Biochemist: What does the starting design look like on its target, a bacterial plasmid stabilization protein?

The target sequence is: MTIFYEERFEFDISEVVEYISEDSRAKGKKFAREIRQAILKIPAFPYKHRQSIYFKDDTIRDLIYKGYVIAYMIDEESESITILGMIKYKEKW

The binder is a nanobody, starting as: QVQLVESGGGLVRTGGSLRLSCAASGSISRISIIKWYRQAPGLQREWIATISGYFMTNYASSVEGRFTGSRENEETVYLYLNNLEPEDTAVYYCEVTDRRTRQSYWGQGTQVTVSS

Backbone model:
Amino acid sequence: MTIFYEERFEFDISEVVEYISEDSRAKGKKFAREIRQAILKIPAFPYKHRQSIYFKDDTIRDLIYKGYVIAYMIDEESESITILGMIKYKEKW
Amino acid sequence: QVQLVESGGGLVRTGGSLRLSCAASGSISRISIIKWYRQAPGLQREWIATISGYFMTNYASSVEGRFTGSRENEETVYLYLNNLEPEDTAVYYCEVTDRRTRQSYWGQGTQVTVSS
Repeated sequence: MTIFYEERFEFDISEVVEYISEDSRAKGKKFAREIRQAILKIPAFPYKHRQSIYFKDDTIRDLIYKGYVIAYMIDEESESITILGMIKYKEKW
Repeated sequence: QVQLVESGGGLVRTGGSLRLSCAASGSISRISIIKWYRQAPGLQREWIATISGYFMTNYASSVEGRFTGSRENEETVYLYLNNLEPEDTAVYYCEVTDRRTRQSYWGQGTQVTVSS
């Protein structure tokens, strides 16, 4: 499966990494690396994570990591996964 | 005001290489997403590359493997054009998006001409 990233996700991850980096640049880099590794595991079991609570669409799933939610969409026909965005757990999309 | 200047274009033979640059003047706090486009005479502008800081680095199939984008710093980005073909002849443009304001800016373009 091919992984695509929406522009919203790039902006979201940039803001989170910058926030963490104000405390520690090393922690910011580690967080970005850990997010990448978590995303790269999605194709092996795309439906492992729960159905998104933010979208009314069965193909959209929520990956939760350290209080953040990463929403992604599964497209079986194109065999692709699209990373839609990232928010802190209690925020609105 | 933010102004973008593309440079590095020129005339090269088939198989040659060029390095295009896109430099911001003025007040861009941080570049988030860089997109490269090209426009050959009589054709519509074509997206060829997106380069970002974290996750969005993609190339059009027509240039994948030959073109490589990179970020030099918060104000300057490059596009390396390798193994050029006559079909790559075009005006090349960069579009950058400011991380803070999410506003996008375009340059004036730089000409690339690839001779047989």

Structural biologist: Nothing here is measured in a lab: the structures are predicted, and each effect is judged from the modelled interface. Numbering runs sequentially along each chain, without an antibody scheme.

The nanobody sits on a mostly helical surface. In CDR2, the backbones of Gly53, Tyr54 and Phe55 hydrogen-bond to target Glu10, while the two rings lie against largely nonpolar patches. Binder Ser32, Ile33, Thr97 and Arg102 surround target Phe11. Salt bridges join binder Lys35 to target Glu7, and binder Arg30 and Arg99 to target Glu18.

Biochemist: What does M56P do in the binder's CDR2?

Structural biologist: It comes out far behind in the prediction. Met56 rests against target Glu7 and Glu10, but with proline the model cannot place the binder reliably. Proline may distort the loop that holds Glu10.

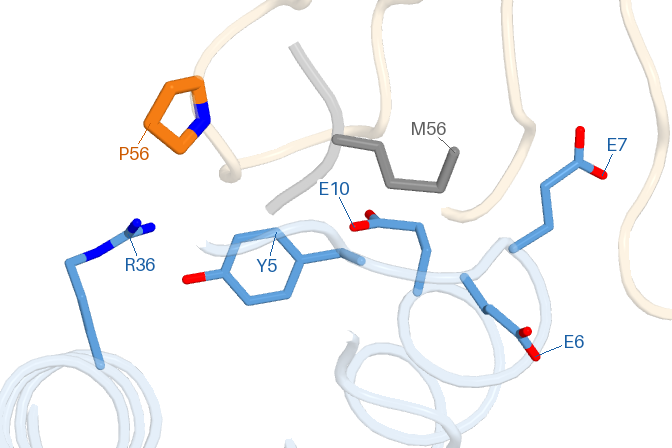
M56P overlaid on the earlier pose, with the old side chain gray, the new one orange and target residues, including Glu7 and Glu10, blue. These views use one predicted model apiece and draw its polar contacts as dashes; the description keeps to bonds found in a majority of the models.

Biochemist: And F55M, next door?

Structural biologist: The predicted effect is strongly negative. Phe55 nestles among target Tyr5, Phe9, Ile13 and Arg36, and no dependable pose emerges with methionine. A flexible chain probably fills that pocket less well than a flat ring.

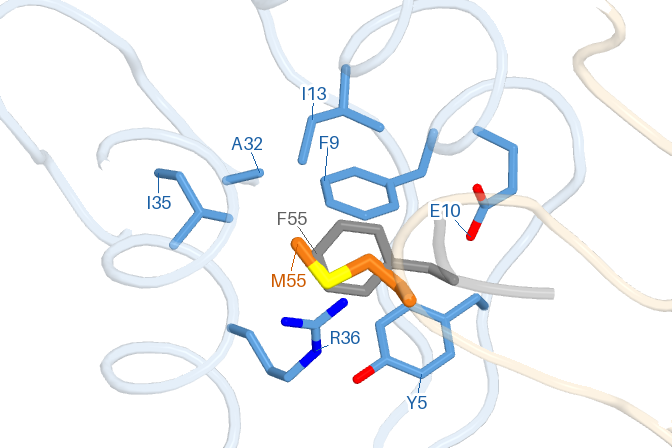
F55M with target Tyr5, Phe9, Ile13 and Arg36.

Biochemist: What about S52G together with R99Y?

Structural biologist: This variant comes out ahead and becomes the working design. Gly52 gives up serine's hydrogen bond to target Glu10, and binder Tyr54 stops packing there, but the Met56 backbone gains a bond to it. Tyr99 loses arginine's salt bridge to target Glu18, yet lies against Glu15 as well as Ser14 and Glu18. Neither change can be credited alone.

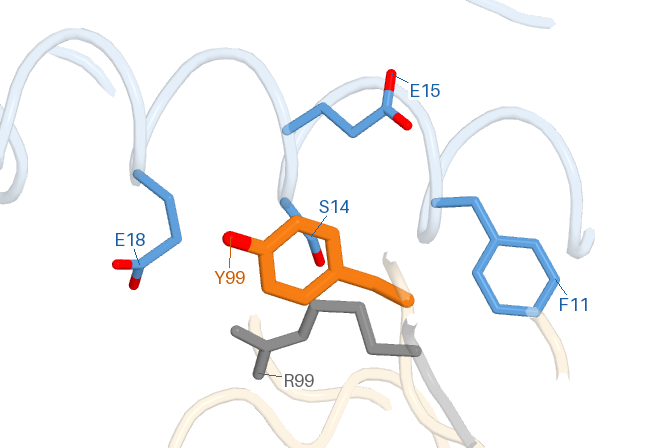
R99Y with target Phe11, Ser14, Glu15 and Glu18.

Biochemist: How does K35S with R102F fare?

Structural biologist: The pair is computed to be unfavorable. Ser35 loses the salt bridge to target Glu7, and Phe102 does not keep arginine's contact with target Phe11. Binder Ser32 also lets go of target Phe11 and Ser14. Either change could be responsible.

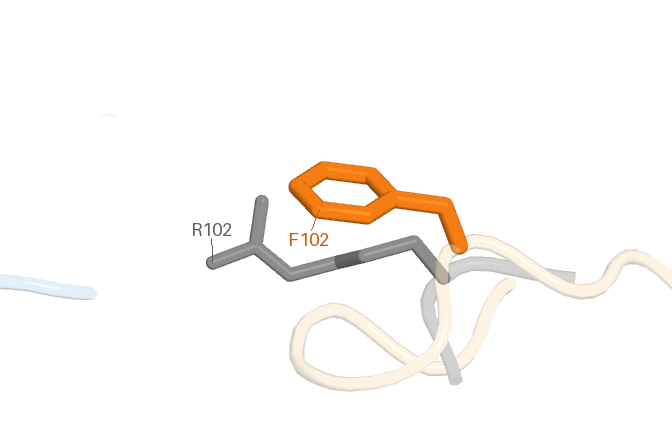
R102F with the old binder overlaid on the new pose and no target residue close enough to draw.

Biochemist: What does F55M do in the current working design?

Structural biologist: It comes out behind. Methionine keeps the backbone bond to target Glu10 and still meets Tyr5, Phe9, Ile35 and Arg36, but misses Ile13, which suggests an underfilled pocket.

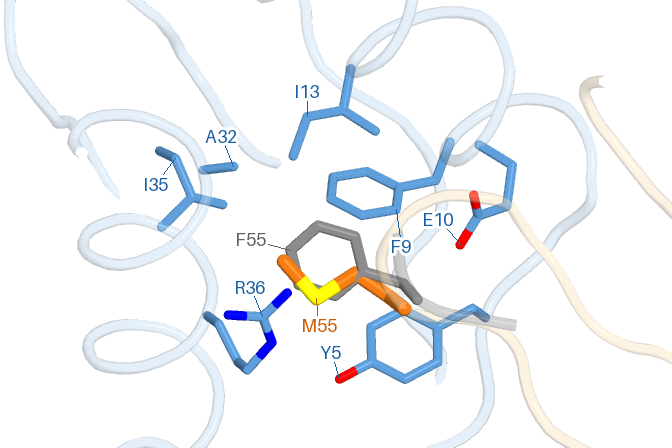
F55M among target Tyr5, Phe9, Ile13, Ile35 and Arg36.

Biochemist: And I33L, in CDR1?

Structural biologist: The predicted effect is positive, so Leu33 joins the working design. It touches target Glu7, Glu10 and Phe11 just as isoleucine does, while binder Ser32 loses a hydrogen bond to target Ser14. These contacts don't explain the gain.

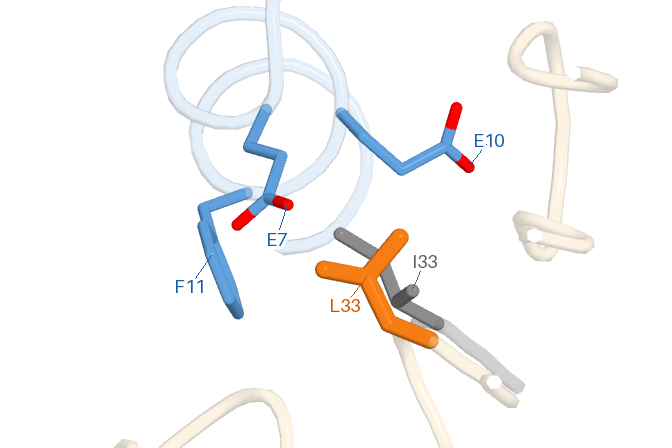
I33L beside target Glu7, Glu10 and Phe11.

Biochemist: Suppose N58K is combined with R102I?

Structural biologist: That variant falls behind in the prediction. Asn58 only grazes target Tyr5, and lysine finds no lasting partner. Ile102 still meets target Phe11, though it lacks arginine's positive charge, which may suit this acidic surface. The two effects can't be separated.

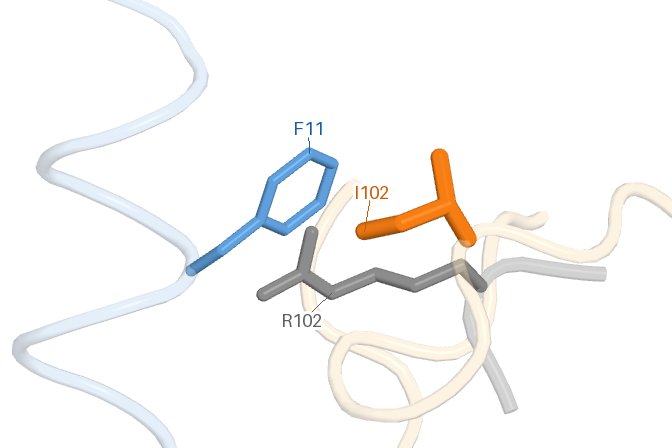
R102I beside target Phe11.

Biochemist: What about N58Q alone?

Structural biologist: It is computed to be unfavorable. The faint touch on target Tyr5 disappears, as does a salt bridge elsewhere, between binder Glu74 and target Arg25. Whether either loss is the cause is unclear.

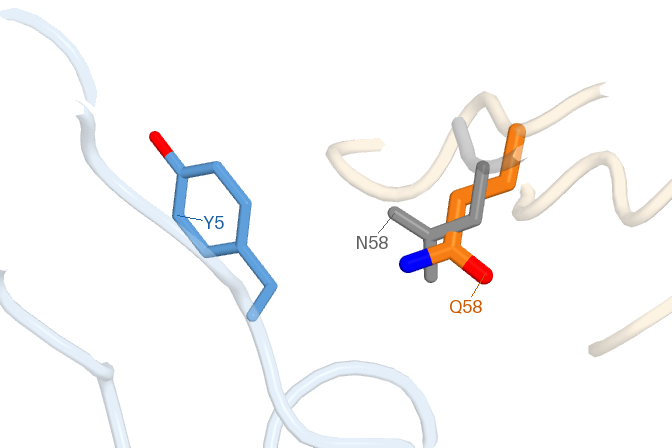
N58Q with target Tyr5.

Biochemist: How does F55M fare with Leu33 in place?

Structural biologist: It comes out far behind. Methionine again loses target Ile13 while retaining phenylalanine's other partners, so the ring's breadth and rigidity seem to matter.

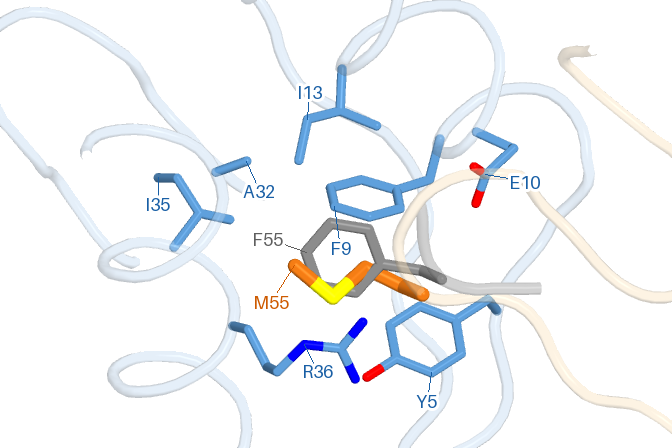
F55M with target Tyr5, Phe9, Glu10, Ile13 and Ile35.

Biochemist: What happens with S32N?

Structural biologist: The predicted effect is negative. Serine sits against target Phe11, whereas asparagine hardly reaches it, perhaps because the larger amide fits poorly there. Elsewhere, binder Arg30 gains contact with target Glu18, and binder Tyr54 leaves target Ala32.

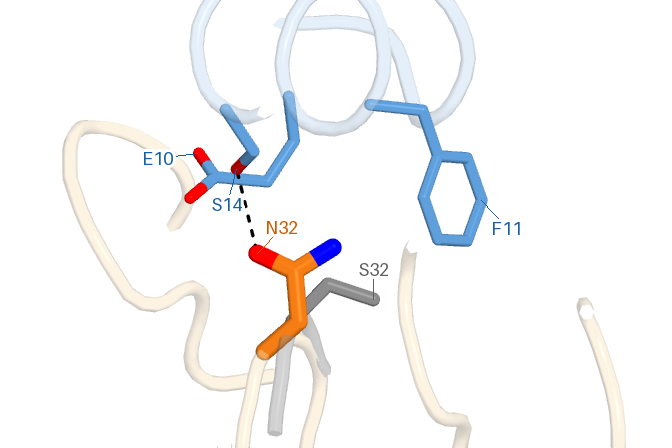
S32N near target Glu10, Phe11 and Ser14.

Biochemist: And Y54L?

Structural biologist: Leucine comes out behind. The backbone bonds to target Glu10 and Arg36 survive, along with packing against Ile13 and Val17, but Ser14 and Ala32 drop away. Tyrosine's longer, flatter side chain probably covers this helical surface better.

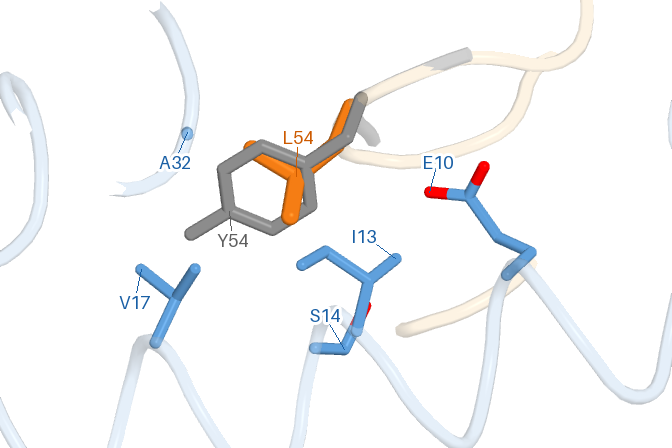
Y54L with target Ile13, Ser14, Val17 and Ala32.

Biochemist: What does M56H give?

Structural biologist: It is computed to be strongly unfavorable. Histidine keeps methionine's contacts with target Glu7 and Glu10, and even adds packing against Tyr5 and a hydrogen bond to its backbone. The contacts don't account for this result; having more is no guarantee of a better design.

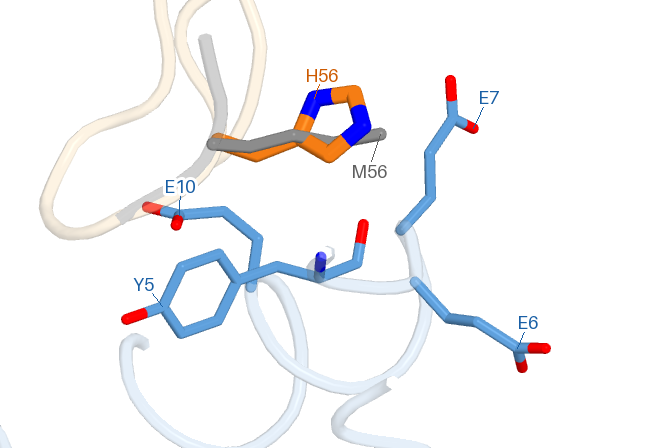
M56H beside target Tyr5, Glu6, Glu7 and Glu10.

Biochemist: How about K35I?

Structural biologist: The prediction puts it far behind. Isoleucine cannot form lysine's salt bridge to target Glu7, and binder Tyr54 also slips off target Ile13 and Ala32. As a lone change, it points to the value of that charge pair.

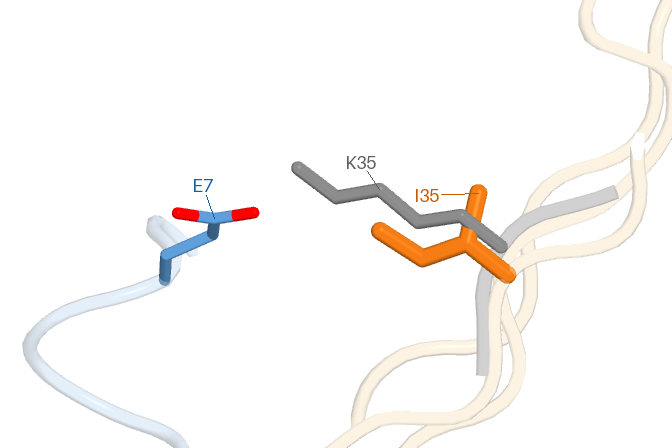
K35I with target Glu7.

Biochemist: What if L33I comes with Y54P?

Structural biologist: The predicted effect is strongly negative, and no trustworthy pose remains. Proline removes both the ring that covers target Val17 and a backbone NH in the loop holding target Glu10. That is a plausible cause, though this variant doesn't isolate it.

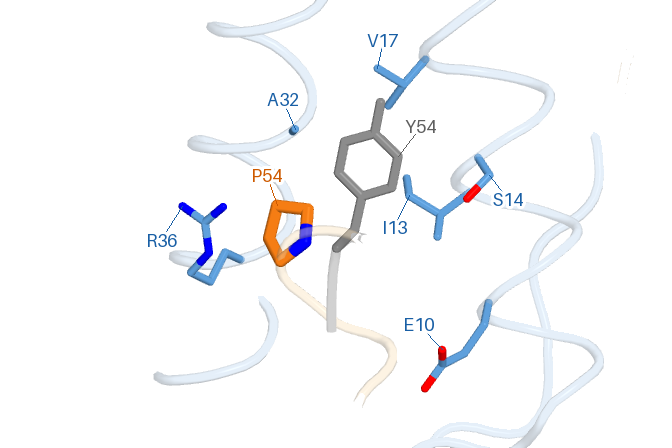
Y54P with target Glu10, Ser14, Val17 and Arg36.

Biochemist: And F55Y?

Structural biologist: It is computed to be highly unfavorable, leaving the binder's placement uncertain. Tyrosine adds just a hydroxyl, but the pocket around Phe55, lined by target Phe9, Ile13 and Ile35, may offer it neither room nor a polar partner.

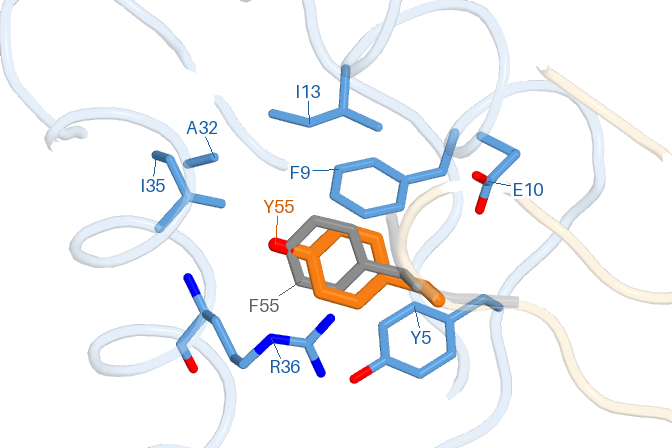
F55Y with target Tyr5, Phe9, Ile13 and Ile35.

Biochemist: What does I31A do?

Structural biologist: It comes out ahead and enters the working design. Ile31 has no consistent contact, whereas alanine settles against target Glu18, so a smaller side chain may let CDR1 approach more closely. The gain comes despite binder Tyr54 losing target Ile13 and Ala32, and binder Glu74 losing its bridge to target Arg25.

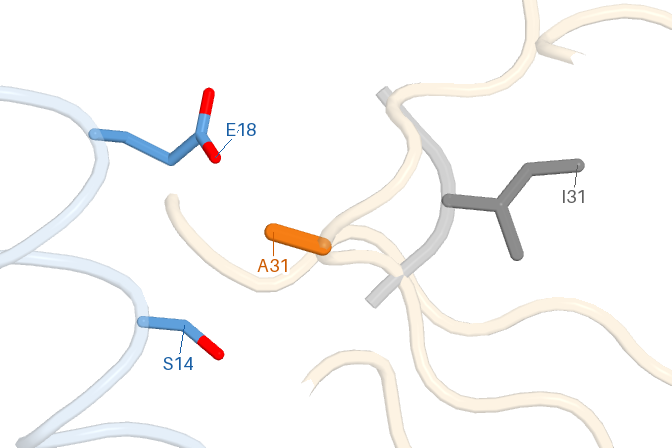
I31A near target Ser14 and Glu18, with the old binder overlaid on the new pose.

Biochemist: And L33I by itself?

Structural biologist: The predicted effect is negative. Leu33 now touches target Glu7 and Phe11, and isoleucine adds Glu10. Again the contacts don't explain the preference, although leucine's branching farther from the backbone may fit better.

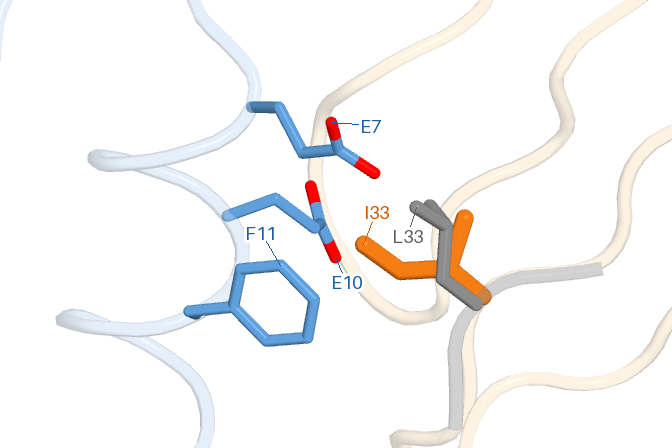
L33I beside target Glu7, Glu10 and Phe11.

Biochemist: How does M56P fare in this working design?

Structural biologist: It lands far behind in the prediction. Proline trades target Glu7 and Glu10 for Arg36. Despite some new contacts elsewhere, the backbone bonds from binder positions 53, 54 and 56 to Glu10 all vanish. Proline has no NH to donate and apparently disturbs its neighbors too.

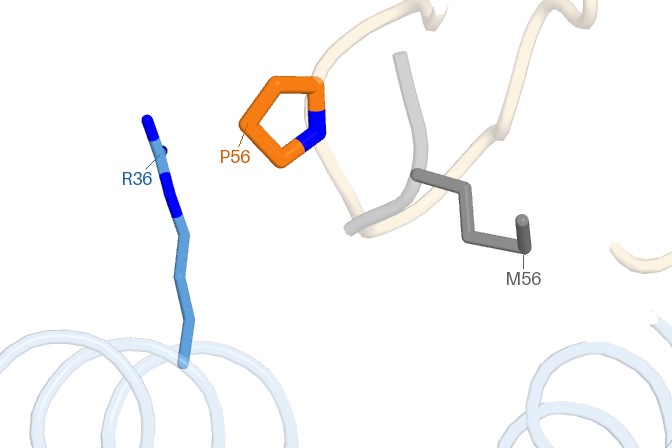
M56P near target Arg36, with the old binder overlaid on the new pose.

Biochemist: And N58Q, with Ala31 present?

Structural biologist: It comes out about level, so Asn58 stays. Asparagine has no stable contact here and glutamine merely brushes target Tyr5, consistent with a position at the rim.

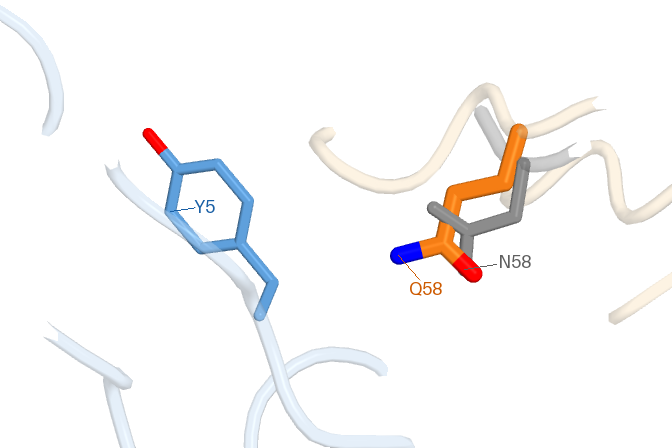
N58Q near target Tyr5.

Biochemist: Which design is best overall?

Structural biologist: The one carrying I31A, I33L, S52G and R99Y. It comes out far ahead of the start in the prediction, with moderate confidence in its modelled interface.

Its sequence is: QVQLVESGGGLVRTGGSLRLSCAASGSISRASLIKWYRQAPGLQREWIATIGGYFMTNYASSVEGRFTGSRENEETVYLYLNNLEPEDTAVYYCEVTDYRTRQSYWGQGTQVTVSS

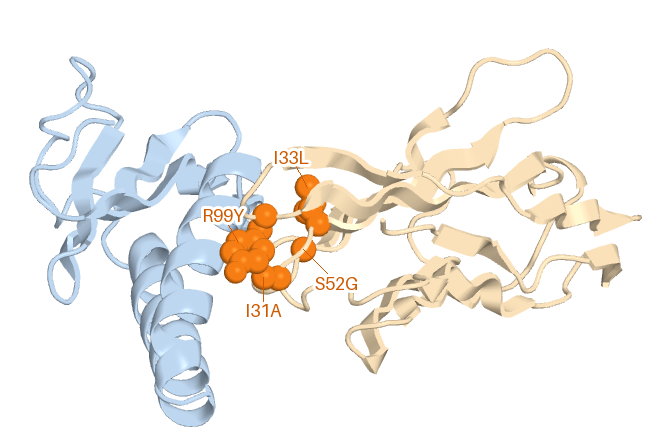
The final complex, with the target pale blue, the binder pale orange and side chains that differ from the start as orange spheres.

Biochemist: So what does this target want from a binder?

Structural biologist: The predictions favor a CDR2 whose backbone, from Gly53 to Met56, hydrogen-bonds to target Glu10. That loop does best with Phe55 filling the pocket of target Tyr5, Phe9, Ile13, Ile35 and Arg36, Tyr54 spreading over target Ser14 and Val17, and flexible Met56 beside target Glu7.

Around it, they favor positively charged Lys35 opposite target Glu7, Leu33 against target Phe11, and small residues at binder positions 31 and 32. Gly52 and Tyr99 are supported only as a pair. Arg102 ends up touching target Phe11 and forming a salt bridge with Glu15, though it is never changed alone.

They disfavor proline in the stretch that holds Glu10, methionine or tyrosine at 55, leucine at 54, histidine at 56, and losing the charge at 35.